Target, an HPr domain-containing protein from candidate-phyla bacteria: MIREKITILNENGLHALPASRFVRLAEKFKSDVTIAKDDVEVSGKSIMGILTLACEKGSKVVLTTSGDDEEKAMNALRKILEGQD

Starting binder, a nanobody: EVQLVESGGGLVKPGGSLRLSCAASGFTFSDYSMAWFRQAPGKEREFVSAILTDGSVARARSVKGRFTISRDNAKNSLYLQMNSLRAEDTAVYYCAAVENGLLLLRPEAQEYWGQGTLVTVSS

Backbone model:
Amino acid sequence: MIREKITILNENGLHALPASRFVRLAEKFKSDVTIAKDDVEVSGKSIMGILTLACEKGSKVVLTTSGDDEEKAMNALRKILEGQD
Amino acid sequence: EVQLVESGGGLVKPGGSLRLSCAASGFTFSDYSMAWFRQAPGKEREFVSAILTDGSVARARSVKGRFTISRDNAKNSLYLQMNSLRAEDTAVYYCAAVENGLLLLRPEAQEYWGQGTLVTVSS
């Protein structure tokens, strides 16, 4: 299990299109993916869950990946959050 | 007429368990995100956990590992299994429903509420 605190640097945060990209990428990994903001956590594989958090640029989140491909999942998903896709 | 009816509350010692139920009627249950909120005396109503229409769960980190939300769409029912209860969990627990999941975390945005069931955690 890998857990990282990440500040979202993507100009559009995790609204509609970035949220969809995040979820599509997360679904490709076998690892469990969770993201938390303001003490509420949701599945990183749920578009509805991600949108519920209302993440914006500058939001501080905790990303957790757990499973056999957890390192690859963390590295890939961090890049989306930090605007490096 | 829409109704949400909670049950299963009671008095329990710290470390104990309770299972809350919410029976829903009057709307298409599977189209709604369902949530549990709680309100302690003198405090604002706060989010506990929700289960969205796609089956995913949002939860307050304070209840992670202790509370498990579930739903049974065939029975129009929502559940909250509460384990490892603490004095801080003492509150009236409310079942709530909203069709638009983006508003799931906001008490003022819920479309329907139950009457509440009291959970008291005391020695």

The target site combines a strand carrying Val40, Glu41 and Ser43, the loop residues Asp39 and Ser46, and a helical patch of Met48, Leu51 and Thr52. The nanobody meets it with CDR2, CDR3 and part of its framework. Numbering is sequential along each chain and follows no antibody scheme.

All structures and outcomes are computed predictions, and real binding may differ. Each mutant is made from and compared with the reference, the best design so far.

## Mutant 1: G101S

The predicted effect of G101S is favorable for binding. In CDR3, Gly101 makes a backbone hydrogen bond to target Thr52, whereas serine only grazes target Met48 and Thr52. These contacts do not explain the gain. The mutant becomes the reference.

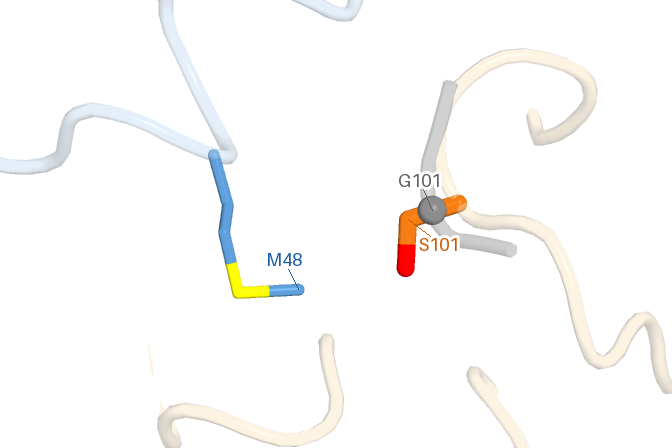
G101S beside target Met48, with the old residue gray, the new one orange and the target blue. Throughout, dashed lines are the polar contacts of just the one model drawn; the text goes by what most predictions agree on, which may be fewer bonds.

## Mutant 2: S56Y

With S56Y in place, the target is predicted to be engaged less well than by the reference. Ser56 in CDR2 hydrogen-bonds to target Ser46. Tyrosine loses that bond and rests against target Ser43, Lys45 and Ser46, suggesting that this polar spot prefers a short hydroxyl side chain to added bulk.

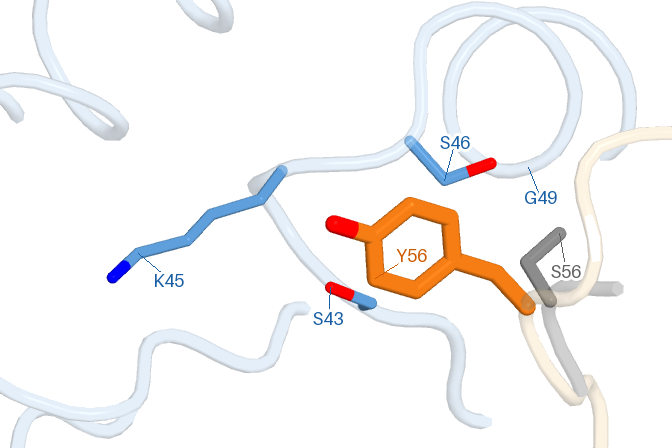
S56Y with target Ser43, Lys45, Ser46 and Gly49.

## Mutant 3: L104V

For L104V, the computed verdict is stabilizing for binding. Both side chains at this CDR3 position lie against target Thr52, while binder Asp54 loses its hydrogen bond to target Ser46. The shorter valine may fit more easily, though the contacts show no clear cause. L104V is carried forward.

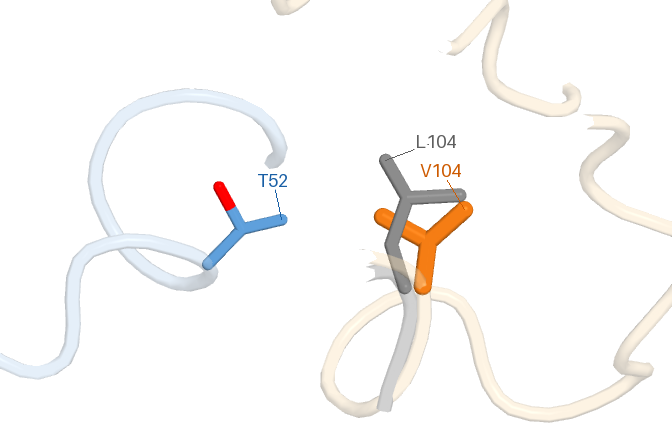
L104V beside target Thr52.

## Mutant 4: A58I/L105W

Carrying A58I/L105W, the binder is expected to attach far less firmly. In the reference, Ala58 of CDR2 skims target Val40, Glu41 and Val42, and Leu105 of CDR3 contacts target Val40 and Thr52. The mutant cannot be placed reliably. Crowding is plausible, since both side chains grow, but neither can be blamed alone.

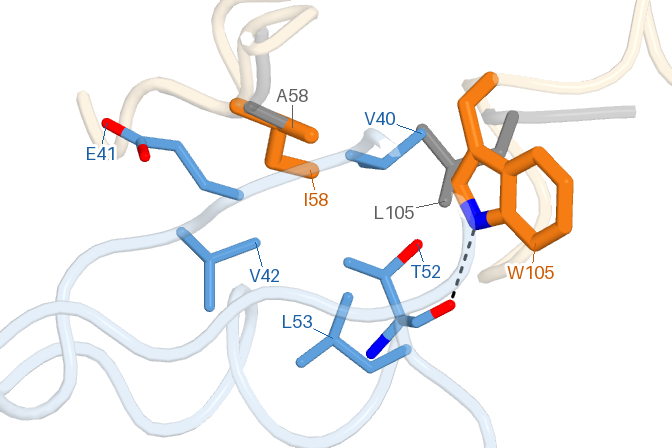
A58I/L105W with target Val40, Glu41, Val42, Thr52 and Leu53.

## Mutant 5: V57T/R59Y

Once V57T/R59Y is made, the modelled grip is looser than that of the reference. In CDR2, residue 57 still only brushes target Glu41, Val42 and Ser43, and residue 59 keeps its backbone-to-backbone hydrogen bond with target Glu41. The unchanged contacts leave the loss unexplained.

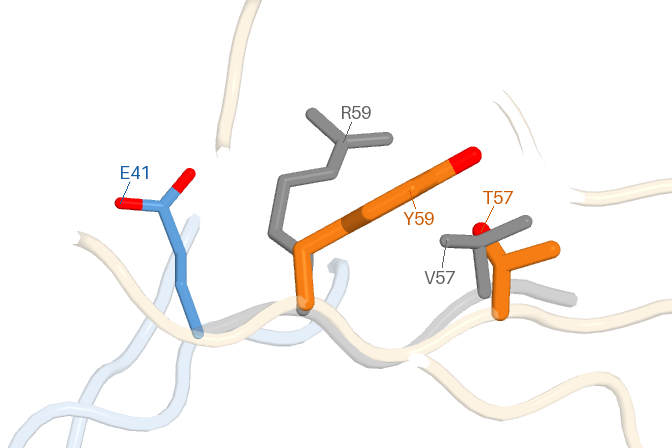
V57T/R59Y near target Glu41.

## Mutant 6: S101Y/L105I

S101Y/L105I has a favorable predicted effect on binding. Where binder Ser101 makes only glancing contact, tyrosine lies against target Met48 and Leu51, nonpolar partners suited to an aromatic ring. Binder Ile105 keeps leucine's contact with target Val40 but gives up Thr52. Better cover of the helix may help, although the two effects are not separated. Both replacements enter the reference.

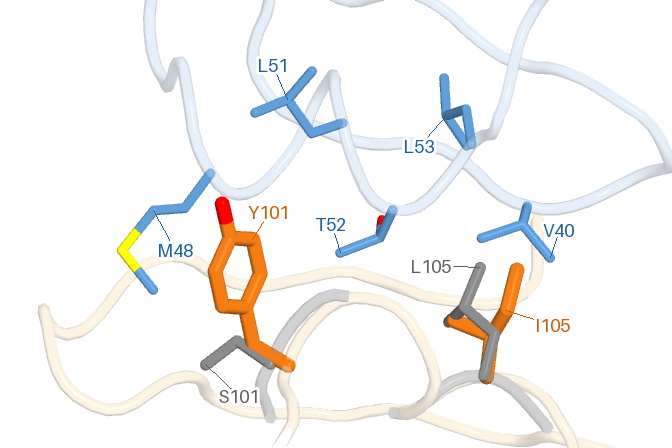
S101Y/L105I with target Val40, Met48, Leu51, Thr52 and Leu53.

## Mutant 7: I105N

With I105N in place, predicted engagement is far worse. Isoleucine sits against target Val40, while asparagine hardly reaches Val40 or Thr52. Binder Tyr101 also loses target Leu51, and binder Val104 loses target Thr52. A polar amide seems a poor substitute for a hydrophobic side chain that may help seat CDR3.

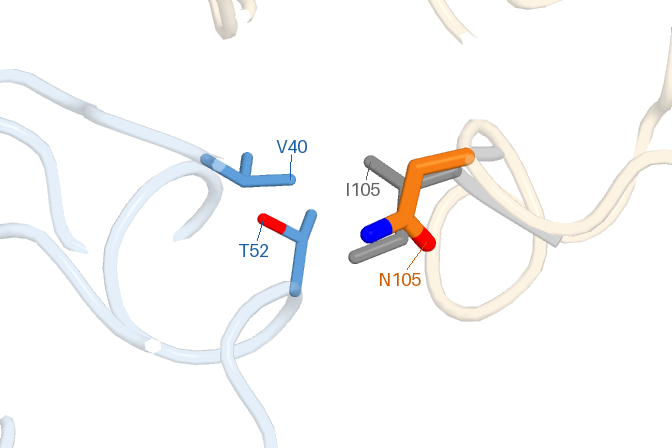
I105N with target Val40 and Thr52.

## Mutant 8: A58G/Y101Q

The computed verdict on A58G/Y101Q is strongly destabilizing for binding. The binder gives up a methyl group near the target strand and the ring covering target Met48 and Leu51. No reliable complex emerges, so new contacts cannot be read. Added backbone flexibility, lost packing or both could be responsible.

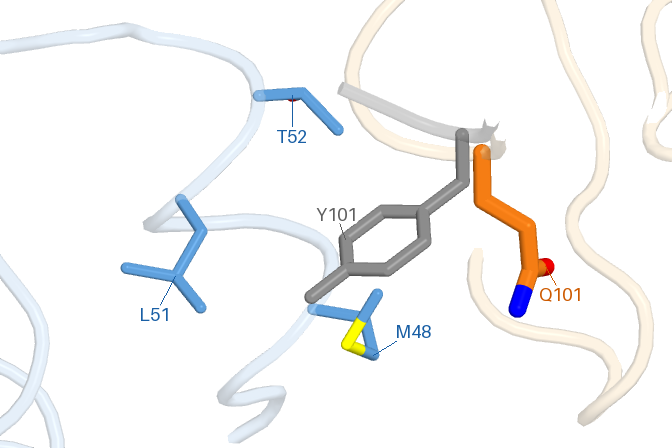
Y101Q with target Met48, Leu51 and Thr52.

## Mutant 9: V57T

Carrying V57T, the binder is expected to attach about as firmly as the reference. Threonine matches valine's shape and its faint contact with target Glu41, Val42 and Ser43. This points to R59Y as the liability in mutant 5, although the reference has since changed. Val57 stays in the binder.

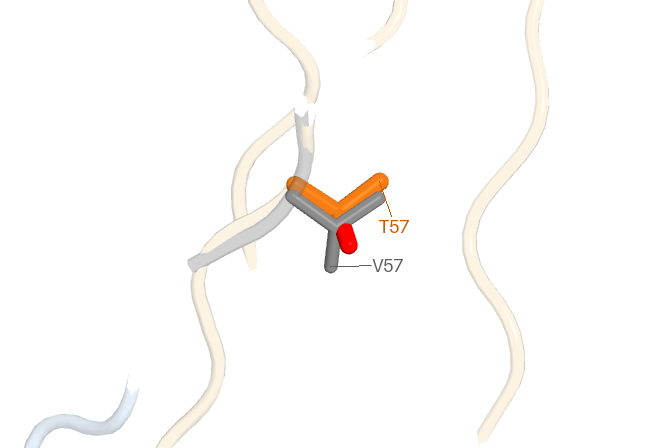
V57T, with no target residue close enough to draw.

## Mutant 10: V57R/R59Y

Once V57R/R59Y is made, the binder is predicted to grip more loosely. Its residue 57 remains peripheral. Binder Tyr59 retains the backbone bond to target Glu41 but lacks the salt bridge that arginine makes in this reference, and binder Tyr101 loses target Leu51. R59Y is again the suspect, though the lost charge need not be the cause.

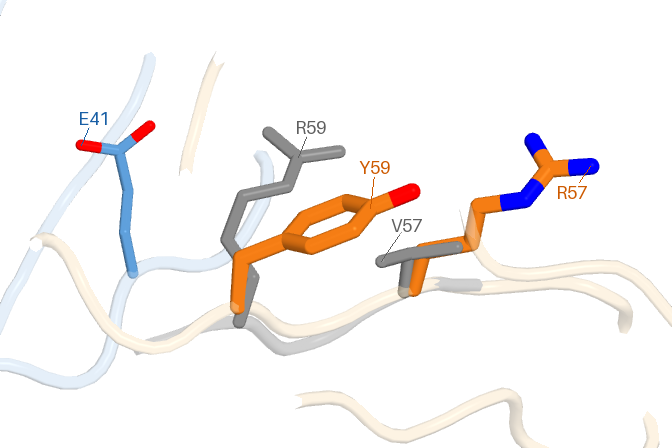
V57R/R59Y near target Glu41.

## Mutant 11: L52I

The predicted effect of L52I is neutral for binding. Either isomer at this CDR2 position presses against target Met48, so similar hydrophobic bulk appears sufficient. Binder Tyr101 loses contact with target Leu51 at no evident cost. The reference is unchanged.

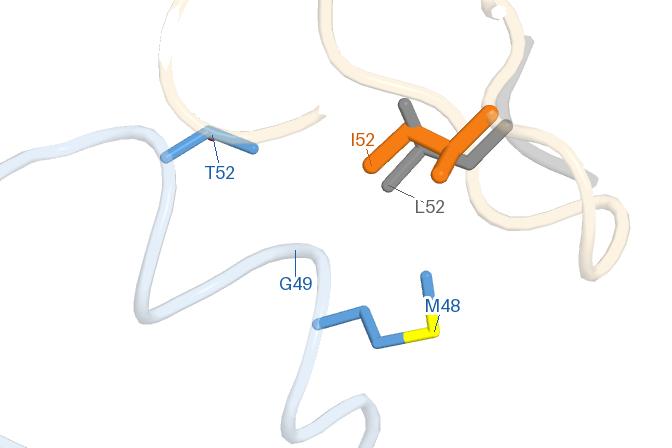
L52I with target Met48, Gly49 and Thr52.

## Mutant 12: Y101D

With Y101D in place, modelled engagement is worse. Aspartate reaches target Met48 but no longer Leu51. Binder Leu102 gains contact with target Met48, while binder Asp54 loses it and binder Val104 leaves target Thr52. A short, charged side chain probably suits this nonpolar patch less well than a ring.

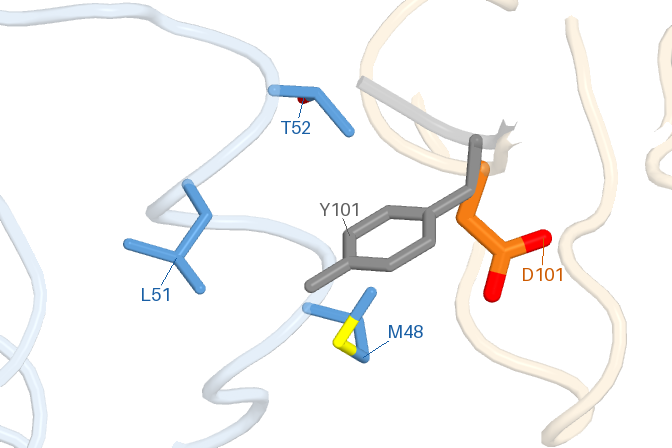
Y101D with target Met48, Leu51 and Thr52.

## Mutant 13: T53F/V57N

For T53F/V57N, the computed verdict is neutral for binding. In CDR2, Phe53 turns a light touch on target Met48 into packing, Asn57 stays marginal, and Asp54 regains its hydrogen bond to target Ser46. Binder Tyr101 trades target Leu51 for Thr52, which binder Val104 releases. Gains and losses may cancel, and neither replacement is kept.

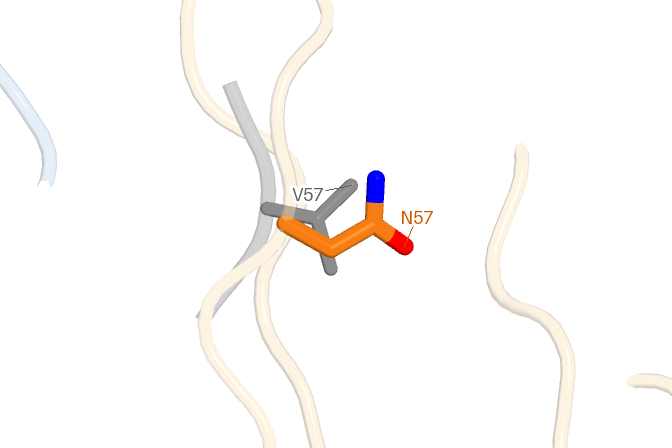
V57N, with no target residue within drawing range.

## Mutant 14: I105Y

Carrying I105Y, the binder is expected to attach much less firmly. Tyrosine keeps contact with target Val40, adds target Thr52 and hydrogen-bonds to its backbone, while binder Tyr101 also reaches that threonine. The added contacts do not account for the loss. The ring may simply be too bulky here.

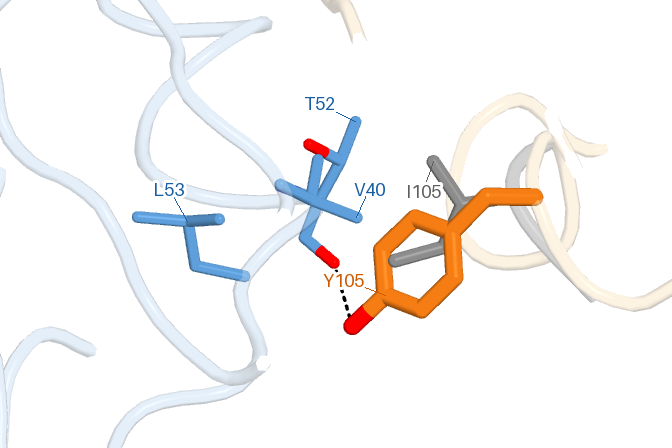
I105Y with target Val40, Thr52 and Leu53.

## Mutant 15: R59L

Once R59L is made, the predicted grip is about as tight as before. Leucine preserves the backbone bond with target Glu41 and drops the salt bridge, which therefore looks dispensable. Tyrosine's apparent cost at this position may instead reflect its shape. The reference keeps Arg59.

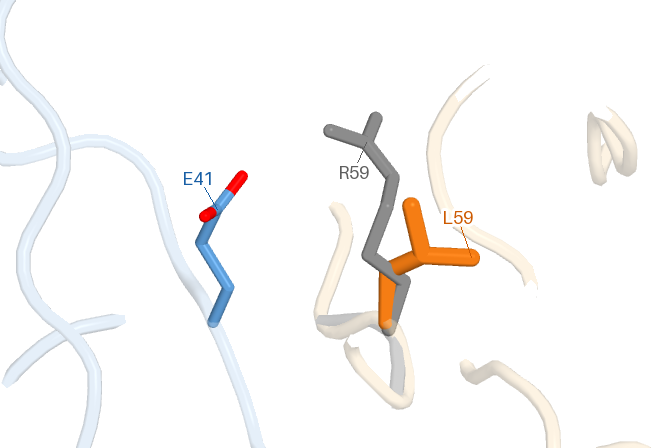
R59L beside target Glu41.

## Mutant 16: D54S/L102V

D54S/L102V has an unfavorable predicted effect on binding. Binder Ser54 contacts target Met48 as aspartate does. In CDR3, Leu102 rests on target Leu51, but valine scarcely reaches Leu51 or Thr52, while binder Ile105 gains target Thr52. Shorter reach at position 102 is a plausible cause, though neither replacement is tested alone.

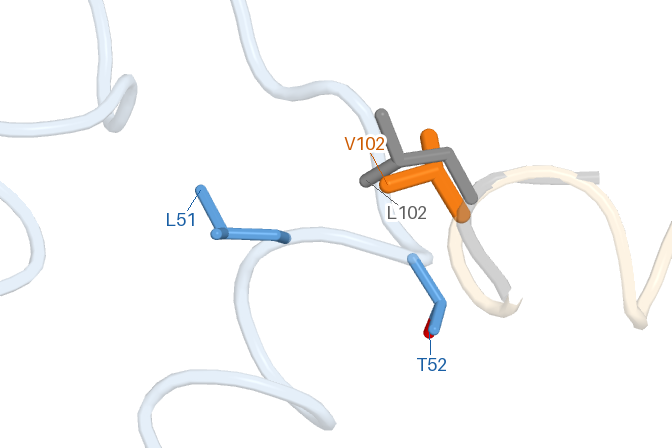
L102V with target Leu51 and Thr52.

## Mutant 17: L52W/A58Y

With L52W/A58Y in place, the target is predicted to be engaged far worse. Large rings replace binder Leu52, which lies against target Met48, and binder Ala58, beside the target strand. There is no trustworthy bound arrangement to inspect, but either ring might overfill the interface.

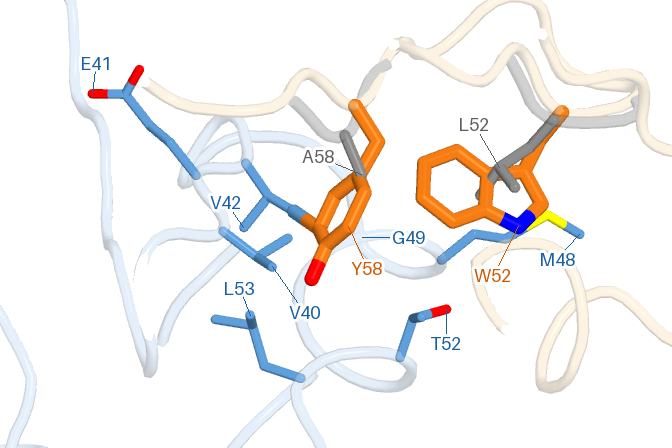
L52W/A58Y with target residues including Val40, Glu41, Val42, Met48 and Thr52.

## Best design

The best design is mutant 6, which differs from the start by G101Y/L104V/L105I and is predicted to bind far better.

Final sequence: EVQLVESGGGLVKPGGSLRLSCAASGFTFSDYSMAWFRQAPGKEREFVSAILTDGSVARARSVKGRFTISRDNAKNSLYLQMNSLRAEDTAVYYCAAVENYLLVIRPEAQEYWGQGTLVTVSS

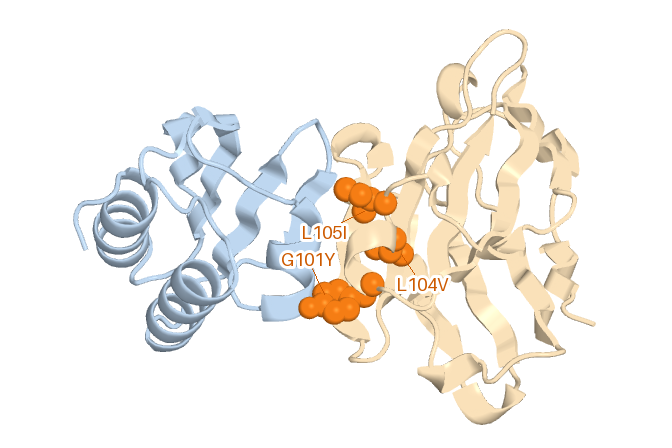
The final complex, with the target pale blue, the binder pale orange and the side chains changed from the start as orange spheres.

## What the target wants

The predictions favor nonpolar cover of the target helix. Binder Tyr101 spans target Met48 and Leu51, leucine or isoleucine at binder position 52 meets Met48, and binder Leu102 meets Leu51. Against target Thr52, valine is preferred to leucine at binder position 104. Binder position 105 joins framework Phe47 on target Val40 and does best with a medium aliphatic side chain.

Polar contacts complete the modelled interface. Binder Ser56 hydrogen-bonds to target Ser46, and the backbone of binder residue 59, whether arginine or leucine, pairs with target Glu41. Framework Arg61 and Lys64 form salt bridges with target Asp39 and Glu41 respectively, though their importance is untested. Binder position 57 appears tolerant.

In the binder, the predictions disfavor asparagine or tyrosine at 105, aspartate at 101, and tyrosine at 56 and probably 59. They also support keeping Ala58 and Leu102, with less certainty because these change only alongside other replacements.